# Shaping a minibinder against an orphan protein from Vibrionales

The surface covered by this binder was mostly helical, with aromatic and leucine side chains bordered by polar and charged ones. It belonged to an orphan protein from Vibrionales, possibly a single domain of it. All structures and outcomes described here were computed, not measured.

Target sequence: MKRRKDIFNAFFKAQDRFQLAAPSGFEPDVIHDYIHWGMVLSSSYEHEAEDENLLLCELFLRQVYFHLLEAIQDPTRTRTFRRVCLDSVHTPLFCLKRYYYQFEHGDVKFLQLQQQLRLIQTFLD

Starting binder, 63 residues: MKSLKEQLKEAADHLMKVIDEDDDDDDDDDDDDEFMVKALSPFIKRILKYANSDDLDLFYFFN

Backbone model:
């Protein structure tokens, strides 16, 4: 299996490519790769994982989610890049729902995150 | 149950150990390790700065 350092390297390399700029035609590759490694990294810390650390699981899921929200609203990004981010944001959002719903009051925290996306979608209309 | 400050400090300690893990099986990926350290170090510093502040809402951590 992959070592934790390898997962961190893959995640931060994917994040760097996401933050800089995607070459034209590679927007889905860059975005999906970042989401993929973010989910792999966060899942390595989830409840019942060998190296459980729920705060880190939460922080990495939130980092991916907010980076996508920022990109959706960033006018310096191409229309294609922003559209693929919008189409893909449901993946980390679902993981955040699953994460928060394991806690008694987690639905309140999740609803705050969901409303941030809903506000962005309303503005784009 | 651990406080958010304690959880943040434990998370930072864990990440510092990930950086310091000098396992003998990481020979030819030193450039990748340098990239990881450069990317992870600011993240750890942000966790520690946040852990030492009075503003502990994770919403503000990423916004």

The binder had three helices, with an aspartate-rich loop after the first. Helix 1 lay against target Phe8, Tyr45, Leu55 and Leu56. Helix 2 covered target Phe8, Phe12, Leu59 and Phe60, and helix 3 also leaned on Leu59. Each mutant was made from, and compared with, the best design up to that point, called the working design. Replacements always refer to the binder.

## 1. Asp28Leu/Ala39Asn/Phe59Asp

The Asp28Leu/Ala39Asn/Phe59Asp mutant looked like a better binder in the prediction and became the working design. In helix 3, position 59 exchanged packing against target Gln116 for a salt bridge with target Lys109. Leu28 brushed target Asp6 from the loop, and Asn39 rested on target Phe12 as alanine had. The new charge pair may have helped, but its contribution was not isolated.

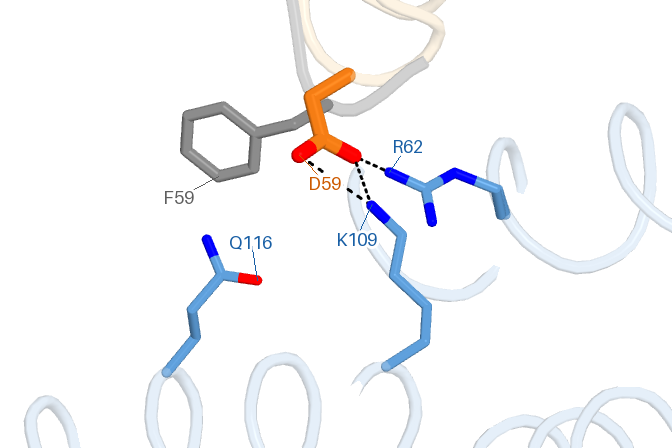
Phe59Asp near target Arg62, Lys109 and Gln116, with the old side chain gray, the new one orange and target residues blue. Only one of the repeated predictions is pictured each time, with dashes for its possible hydrogen bonds; the text goes by what most predictions agree on, which may be fewer bonds.

## 2. Glu21Met/Asn39Thr

With Glu21Met/Asn39Thr, the predicted interaction was undermined, and the mutant was dropped. Met21 lay more closely against target Lys5 than glutamate had, while Thr39 stayed on target Phe12. Removing an acid near a lysine could have been costly, but the contacts offered no clear explanation.

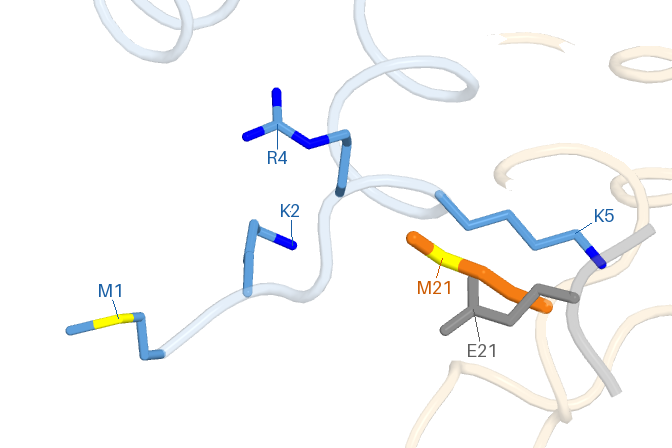
Glu21Met beside target Met1, Lys2, Arg4 and Lys5.

## 3. Gln7Tyr/Asp26Ala/Asn39Ser

The Gln7Tyr/Asp26Ala/Asn39Ser mutant was predicted to bind about as tightly as the working design, which stayed in place. Ala26 gained contact with target Arg3, whereas Tyr7 only grazed target Leu55, against which glutamine had packed. Ser39 still met target Phe12. Small gains and losses may have cancelled.

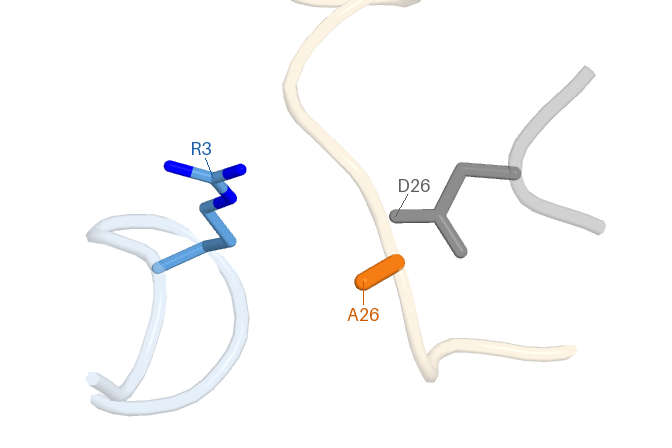
Asp26Ala near target Arg3, with the old binder laid onto the new pose.

## 4. Leu28Phe/Asp32Thr/Met36Glu

Introducing Leu28Phe/Asp32Thr/Met36Glu gave a far weaker predicted binder, which could not be placed reliably on the target and was discarded. Leu28 had made only slight contact, but in helix 2, Asp32 had paired with target Lys13 and Met36 had covered target Lys5 and Phe8. Losing the salt bridge or putting a charge against the aromatic ring could each have been responsible.

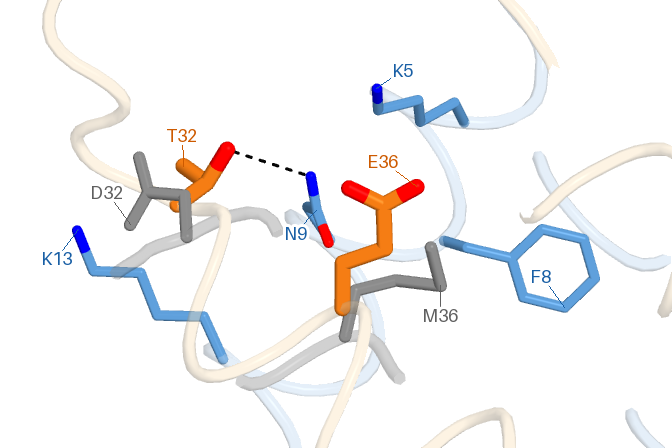
Met36Glu and Asp32Thr with target Lys5, Phe8, Asn9 and Lys13.

## 5. Asp26Tyr/Asp32Thr/Ile47Asn

The Asp26Tyr/Asp32Thr/Ile47Asn mutant looked far worse in the model, had no dependable pose and was rejected. Asp26 had lacked a steady partner, and Ile47 had lightly touched target Leu56 and Leu59. The recurrence of Asp32Thr cast suspicion on losing the bridge to target Lys13, although a polar residue at 47 might also have disturbed the binder's own packing.

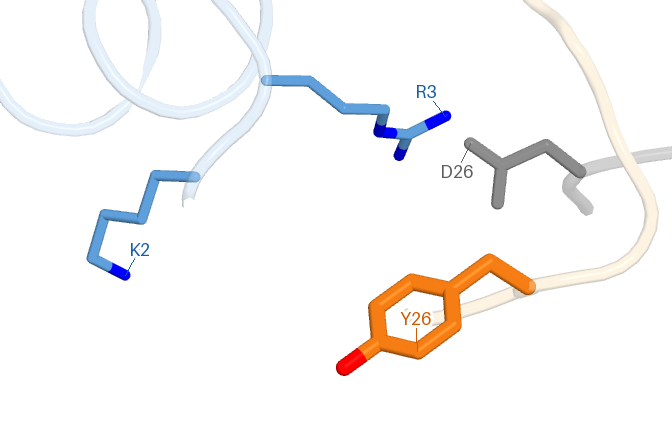
Asp26Tyr near target Lys2 and Arg3.

## 6. Asp23Tyr/Asn39Thr/Asp59Gln

Asp23Tyr/Asn39Thr/Asp59Gln weakened the computed interaction and was not kept. Neutral Gln59 lost the salt bridge to target Lys109 and merely skimmed target Arg62. Tyr23 added only a glancing contact with target Lys5. Thr39 remained on target Phe12, but had now appeared in two poorer mutants, so the lost bridge was not the only suspect.

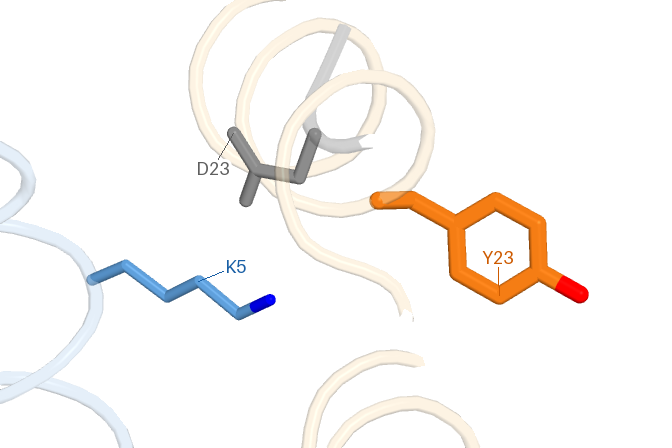
Asp23Tyr near target Lys5, with the old binder laid onto the new pose.

## 7. Phe62Tyr

The Phe62Tyr mutant was predicted to bind more tightly and became the working design. This helix 3 ring kept its packing against target Leu59 and Arg62, left Glu58, and reached Gln63 and Phe66, forming a hydrogen bond with Gln63. Tyrosine probably suited this mixed surface because it adds a polar group without giving up the ring.

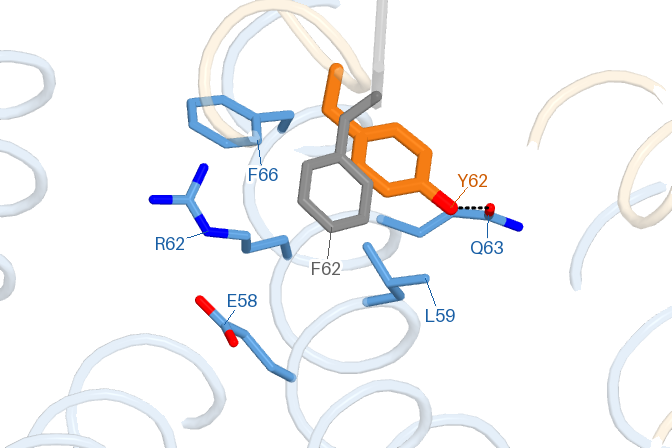
Phe62Tyr among target Glu58, Leu59, Arg62, Gln63 and Phe66.

## 8. Glu21Tyr/Phe43Leu/Asn63Met

Swapping in Glu21Tyr/Phe43Leu/Asn63Met left predicted binding much as it was, and the working design stood. Leu43 covered target Leu59 and Phe60 as phenylalanine had, suggesting that another hydrophobic side chain could serve there. Tyr21 preserved a backbone hydrogen bond with target Lys5 and added packing against Met1 and Lys2. Met63 lost the asparagine's contact with target Phe66.

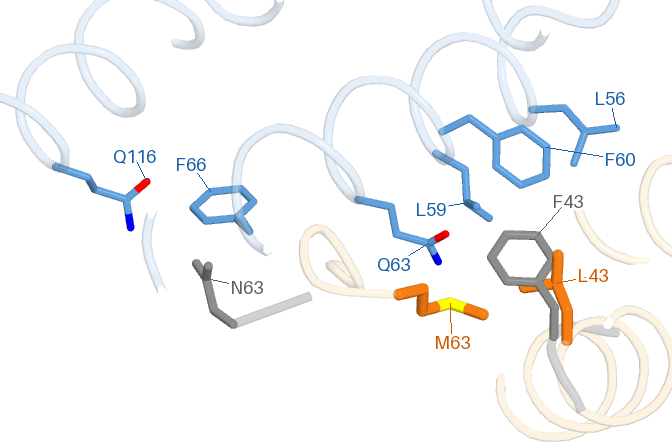
Phe43Leu and Asn63Met with target Leu56, Leu59, Phe60, Gln63 and Phe66.

## 9. Gln7Phe/Leu15Phe/Glu21Met

The Gln7Phe/Leu15Phe/Glu21Met mutant appeared far worse in the prediction, with no credible pose, and was set aside. Gln7 and Glu21 had been peripheral, whereas Leu15 in helix 1 had fitted against target Phe8 and Leu56. A larger ring may have crowded that site, although Glu21Met had also featured in an earlier loss.

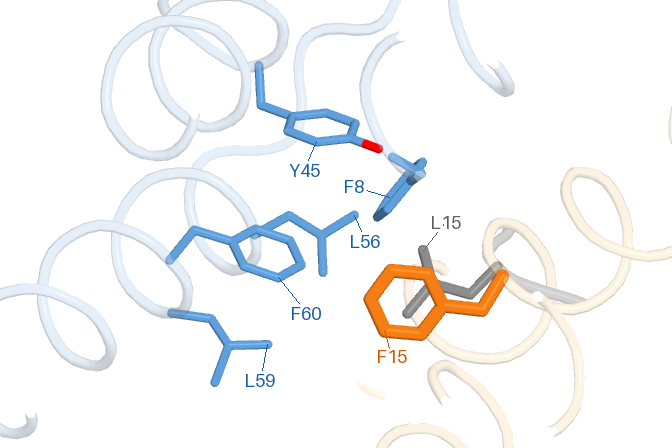
Leu15Phe among target Phe8, Tyr45, Leu56, Leu59 and Phe60.

## 10. Leu40Arg

Leu40Arg severely undermined the predicted interaction, leaving no reliable pose, and was rejected. Leu40 in helix 2 had packed against target Phe8 and Phe12. This replacement alone was enough, most likely because a long, charged side chain could not stay hydrated in that hydrophobic patch.

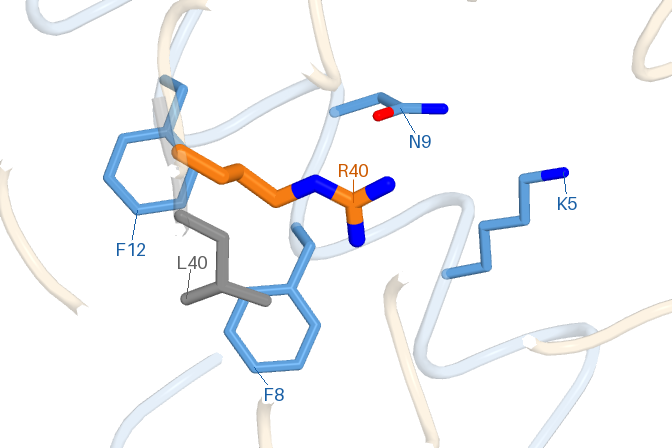
Leu40Arg with target Lys5, Phe8, Asn9 and Phe12.

## 11. Asp26Ser/Asp33Phe

The Asp26Ser/Asp33Phe mutant was expected to bind more tightly and was carried forward. Asp26 had sat close to the like charge of target Asp6, whereas Ser26 formed a hydrogen bond with it. Phe33 gave up a salt bridge with target Lys5 but packed against that residue, whose long hydrocarbon stem can support a ring. Relieved repulsion and added packing could both have contributed.

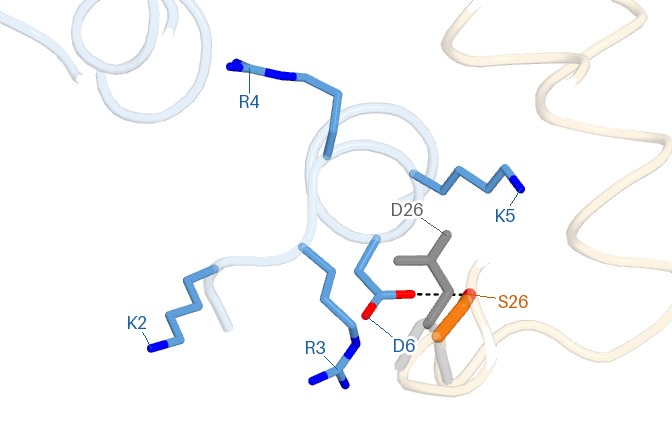
Asp26Ser beside target Lys2, Arg3, Lys5 and Asp6.

## 12. Asp25Glu/Asp27Glu/Phe35Tyr

Adding Asp25Glu/Asp27Glu/Phe35Tyr produced a stronger predicted binder, which became the working design. The longer Glu27 reached target Arg3 in a salt bridge and kept a backbone hydrogen bond with Asp6, despite their like charges. Position 25 shifted from target Arg3 to Lys2. In helix 2, Tyr35 retained packing against target Phe12 and Lys13 while adding hydrogen bonds to Asp16 and the Phe12 backbone. The new polar contacts plausibly shared the credit.

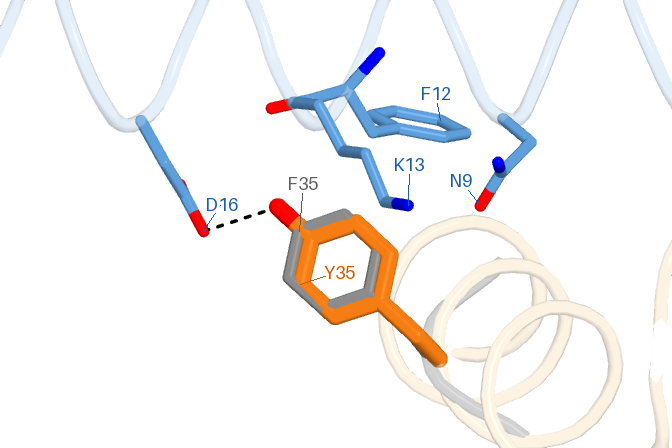
Phe35Tyr with target Asn9, Phe12, Lys13 and Asp16.

## 13. Glu27Pro

The Glu27Pro mutant looked like a worse binder in the model and was dropped. Position 27 lost both its salt bridge with target Arg3 and its backbone hydrogen bond with Asp6, and neighbouring Ser26 also let go of that aspartate. Proline has no charge or amide hydrogen and restricts the backbone, so it probably disrupted the loop's fit.

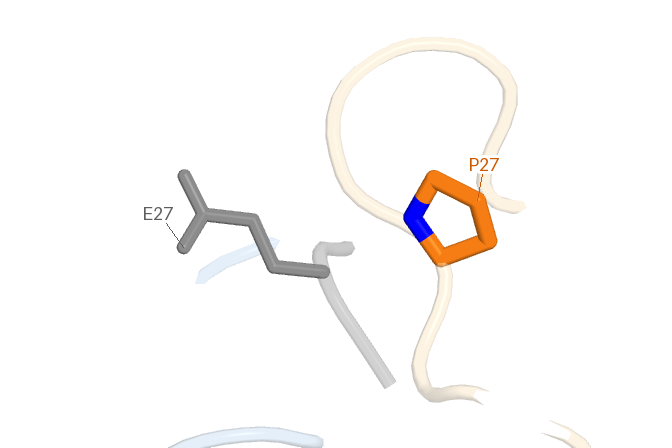
Glu27Pro, with the old binder laid onto the new pose and no target residue near enough to draw.

## 14. His14Pro/Asp24Pro

With His14Pro/Asp24Pro, the predicted interaction was essentially undisturbed, and the working design was retained. His14 had packed against and hydrogen-bonded to target Tyr45, while Pro14 only brushed target Asn53 and Leu56. Position 24 had no steady partner either way. New backbone hydrogen bonds elsewhere may have compensated, though proline usually strains a helix.

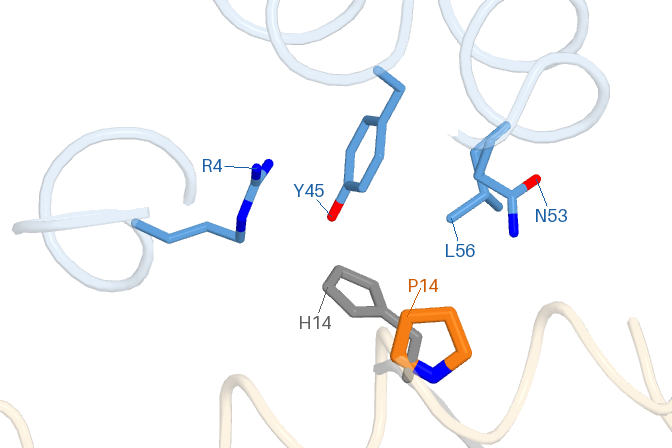
His14Pro with target Arg4, Tyr45, Asn53 and Leu56.

## 15. His14Pro/Lys38Ser/Arg46Lys

The His14Pro/Lys38Ser/Arg46Lys mutant was predicted to bind less tightly and was discarded. Pro14 again lost target Tyr45, this time settling against Leu56. Positions 38 and 46 in helix 2 made no lasting target contact before or after. The contacts did not establish why this combination fared worse than the previous one.

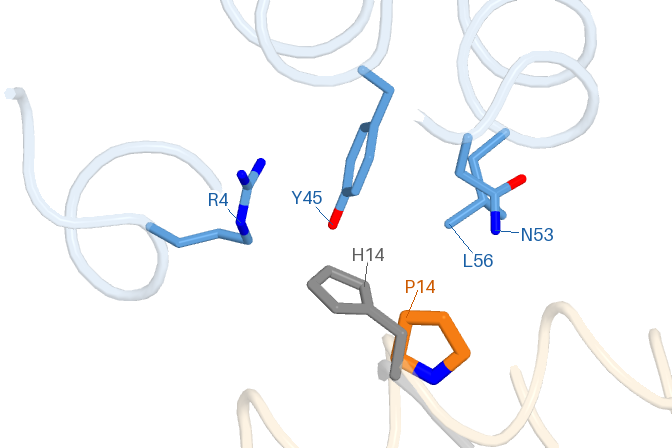
His14Pro near target Arg4, Tyr45, Asn53 and Leu56.

## 16. Asn39Asp/Phe61Tyr/Tyr62Gln

Introducing Asn39Asp/Phe61Tyr/Tyr62Gln made the binder far weaker in the prediction, and it was rejected. Asp39 brought a negative charge close to target Asp16. Tyr62 had packed broadly and by now hydrogen-bonded to the target Leu59 backbone, whereas Gln62 only grazed target Gln63 and Phe66. Tyr61 stayed on target Leu59, leaving repulsion and the missing ring as the likelier causes.

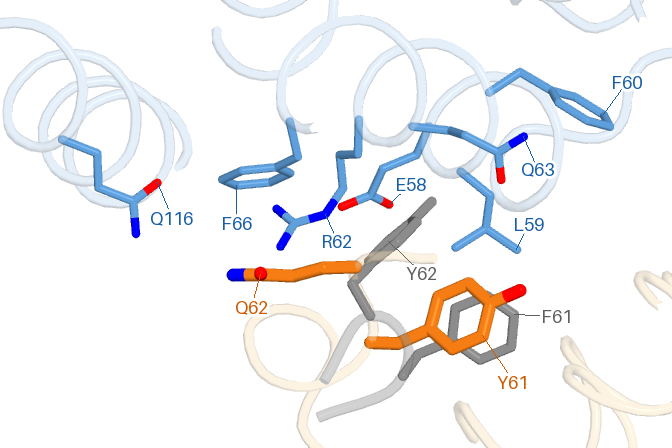
Tyr62Gln and Phe61Tyr with target Leu59, Arg62, Gln63 and Phe66.

## 17. Glu27Gln/Leu28Tyr/Asp59Trp

The Glu27Gln/Leu28Tyr/Asp59Trp mutant appeared to be a poorer binder in the model and was not kept. Gln27 lost the salt bridge to target Arg3, and Trp59 lost the one that aspartate now made with target Arg62. Tyr28 hydrogen-bonded to target Asp6 and Trp59 packed against target Leu55, but these gains apparently did not cover the losses.

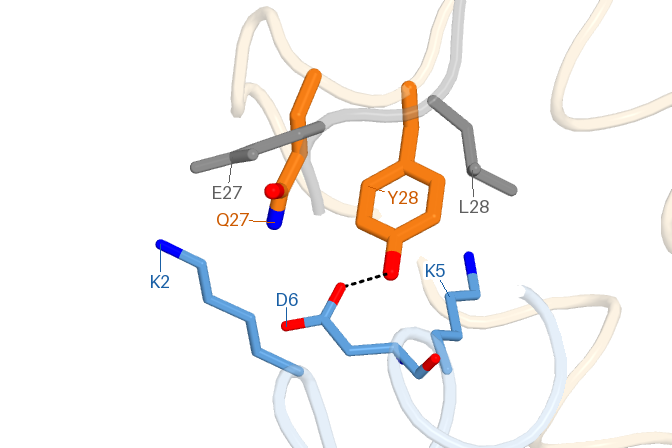
Leu28Tyr and Glu27Gln near target Lys2, Lys5 and Asp6, with the old binder laid onto the new pose.

## 18. Ala11Thr/Leu40Gln

Ala11Thr/Leu40Gln greatly weakened the computed interaction, gave no trustworthy pose and was abandoned. Ala11 had lain against target Leu56, where threonine may have been too bulky. Gln40 put a polar group where leucine had met target Phe8 and Phe12. Together with Leu40Arg, this suggested that even uncharged polarity suited that site poorly.

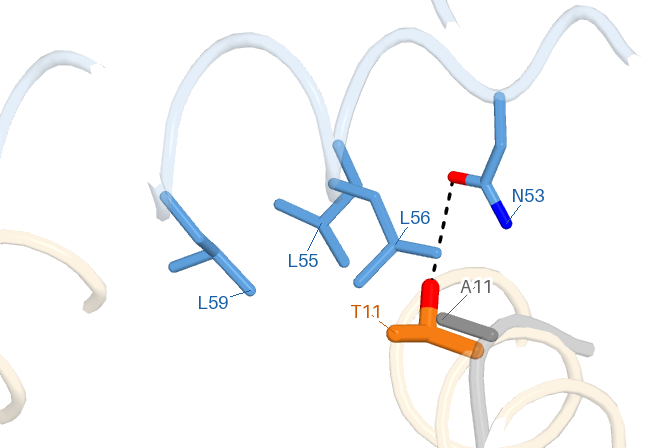
Ala11Thr with target Asn53, Leu55, Leu56 and Leu59.

## 19. Asp23Asn/Phe61Ser/Tyr62Phe

The Asp23Asn/Phe61Ser/Tyr62Phe mutant was predicted to bind about as tightly as the working design and did not replace it. Ser61 lost contact with target Leu59, and Phe62 kept only its packing there. Asn23, where aspartate had touched lightly, gained a hydrogen bond to the target Lys2 backbone. That may have offset the losses, but tyrosine at 62 was evidently not indispensable.

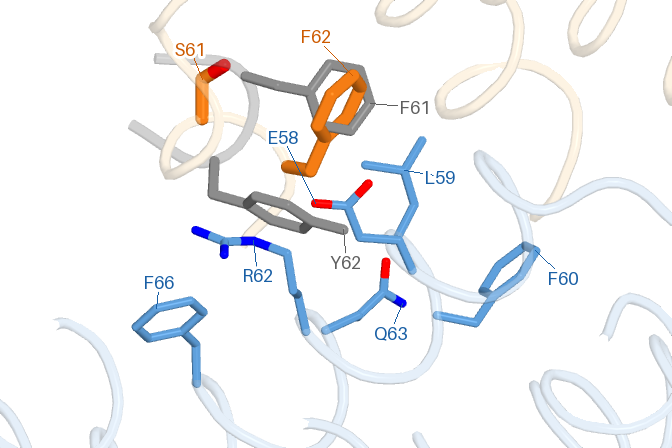
Tyr62Phe and Phe61Ser with target Leu59, Arg62, Gln63 and Phe66.

## What the predictions favored

The best design was mutant 12, which included the replacements from mutants 1, 7 and 11. It was predicted to bind far better than the starting binder, with a confidently modelled interface.

Final binder: MKSLKEQLKEAADHLMKVIDEDDDESELDDDDFEYMVKNLSPFIKRILKYANSDDLDLDYFYN

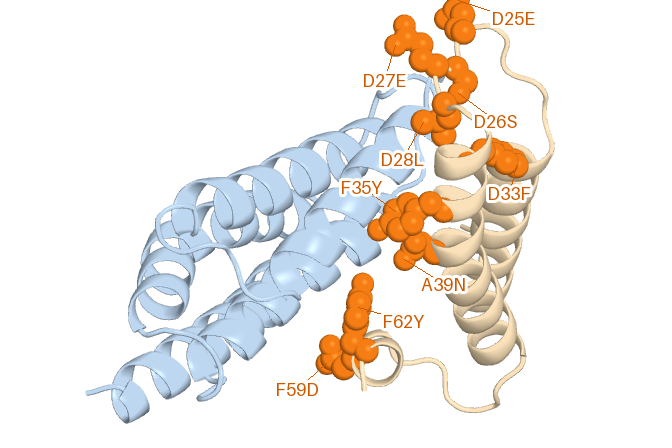
The final complex, with the target pale blue, the binder pale orange and side chains differing from the start as orange spheres.

The predictions favored a hydrophobic centre over target Phe8, Phe12, Leu56, Leu59 and Phe60. Binder Leu40 had the clearest support, accompanied by Ala11, Leu15, Met36 and phenylalanine or leucine at 43. At the margins, they favored aromatic rings at binder positions 35 and 62, preferably tyrosine, which could both pack and form hydrogen bonds.

Around this centre, the favored designs matched charges locally: binder Glu27 with target Arg3, Asp32 with target Lys13, and Asp59 with a basic target residue, finally Arg62. Neutral Ser26 and Leu28 lay beside target Asp6, and Phe33 covered target Lys5.

Single replacements argued against arginine at binder position 40 and proline at 27. Combined replacements suggested, less certainly, avoiding polarity at 40, extra bulk at 11 and 15, acids at 36 and 39, threonine at 32 and 39, methionine at 21, and loss of the ring at 62.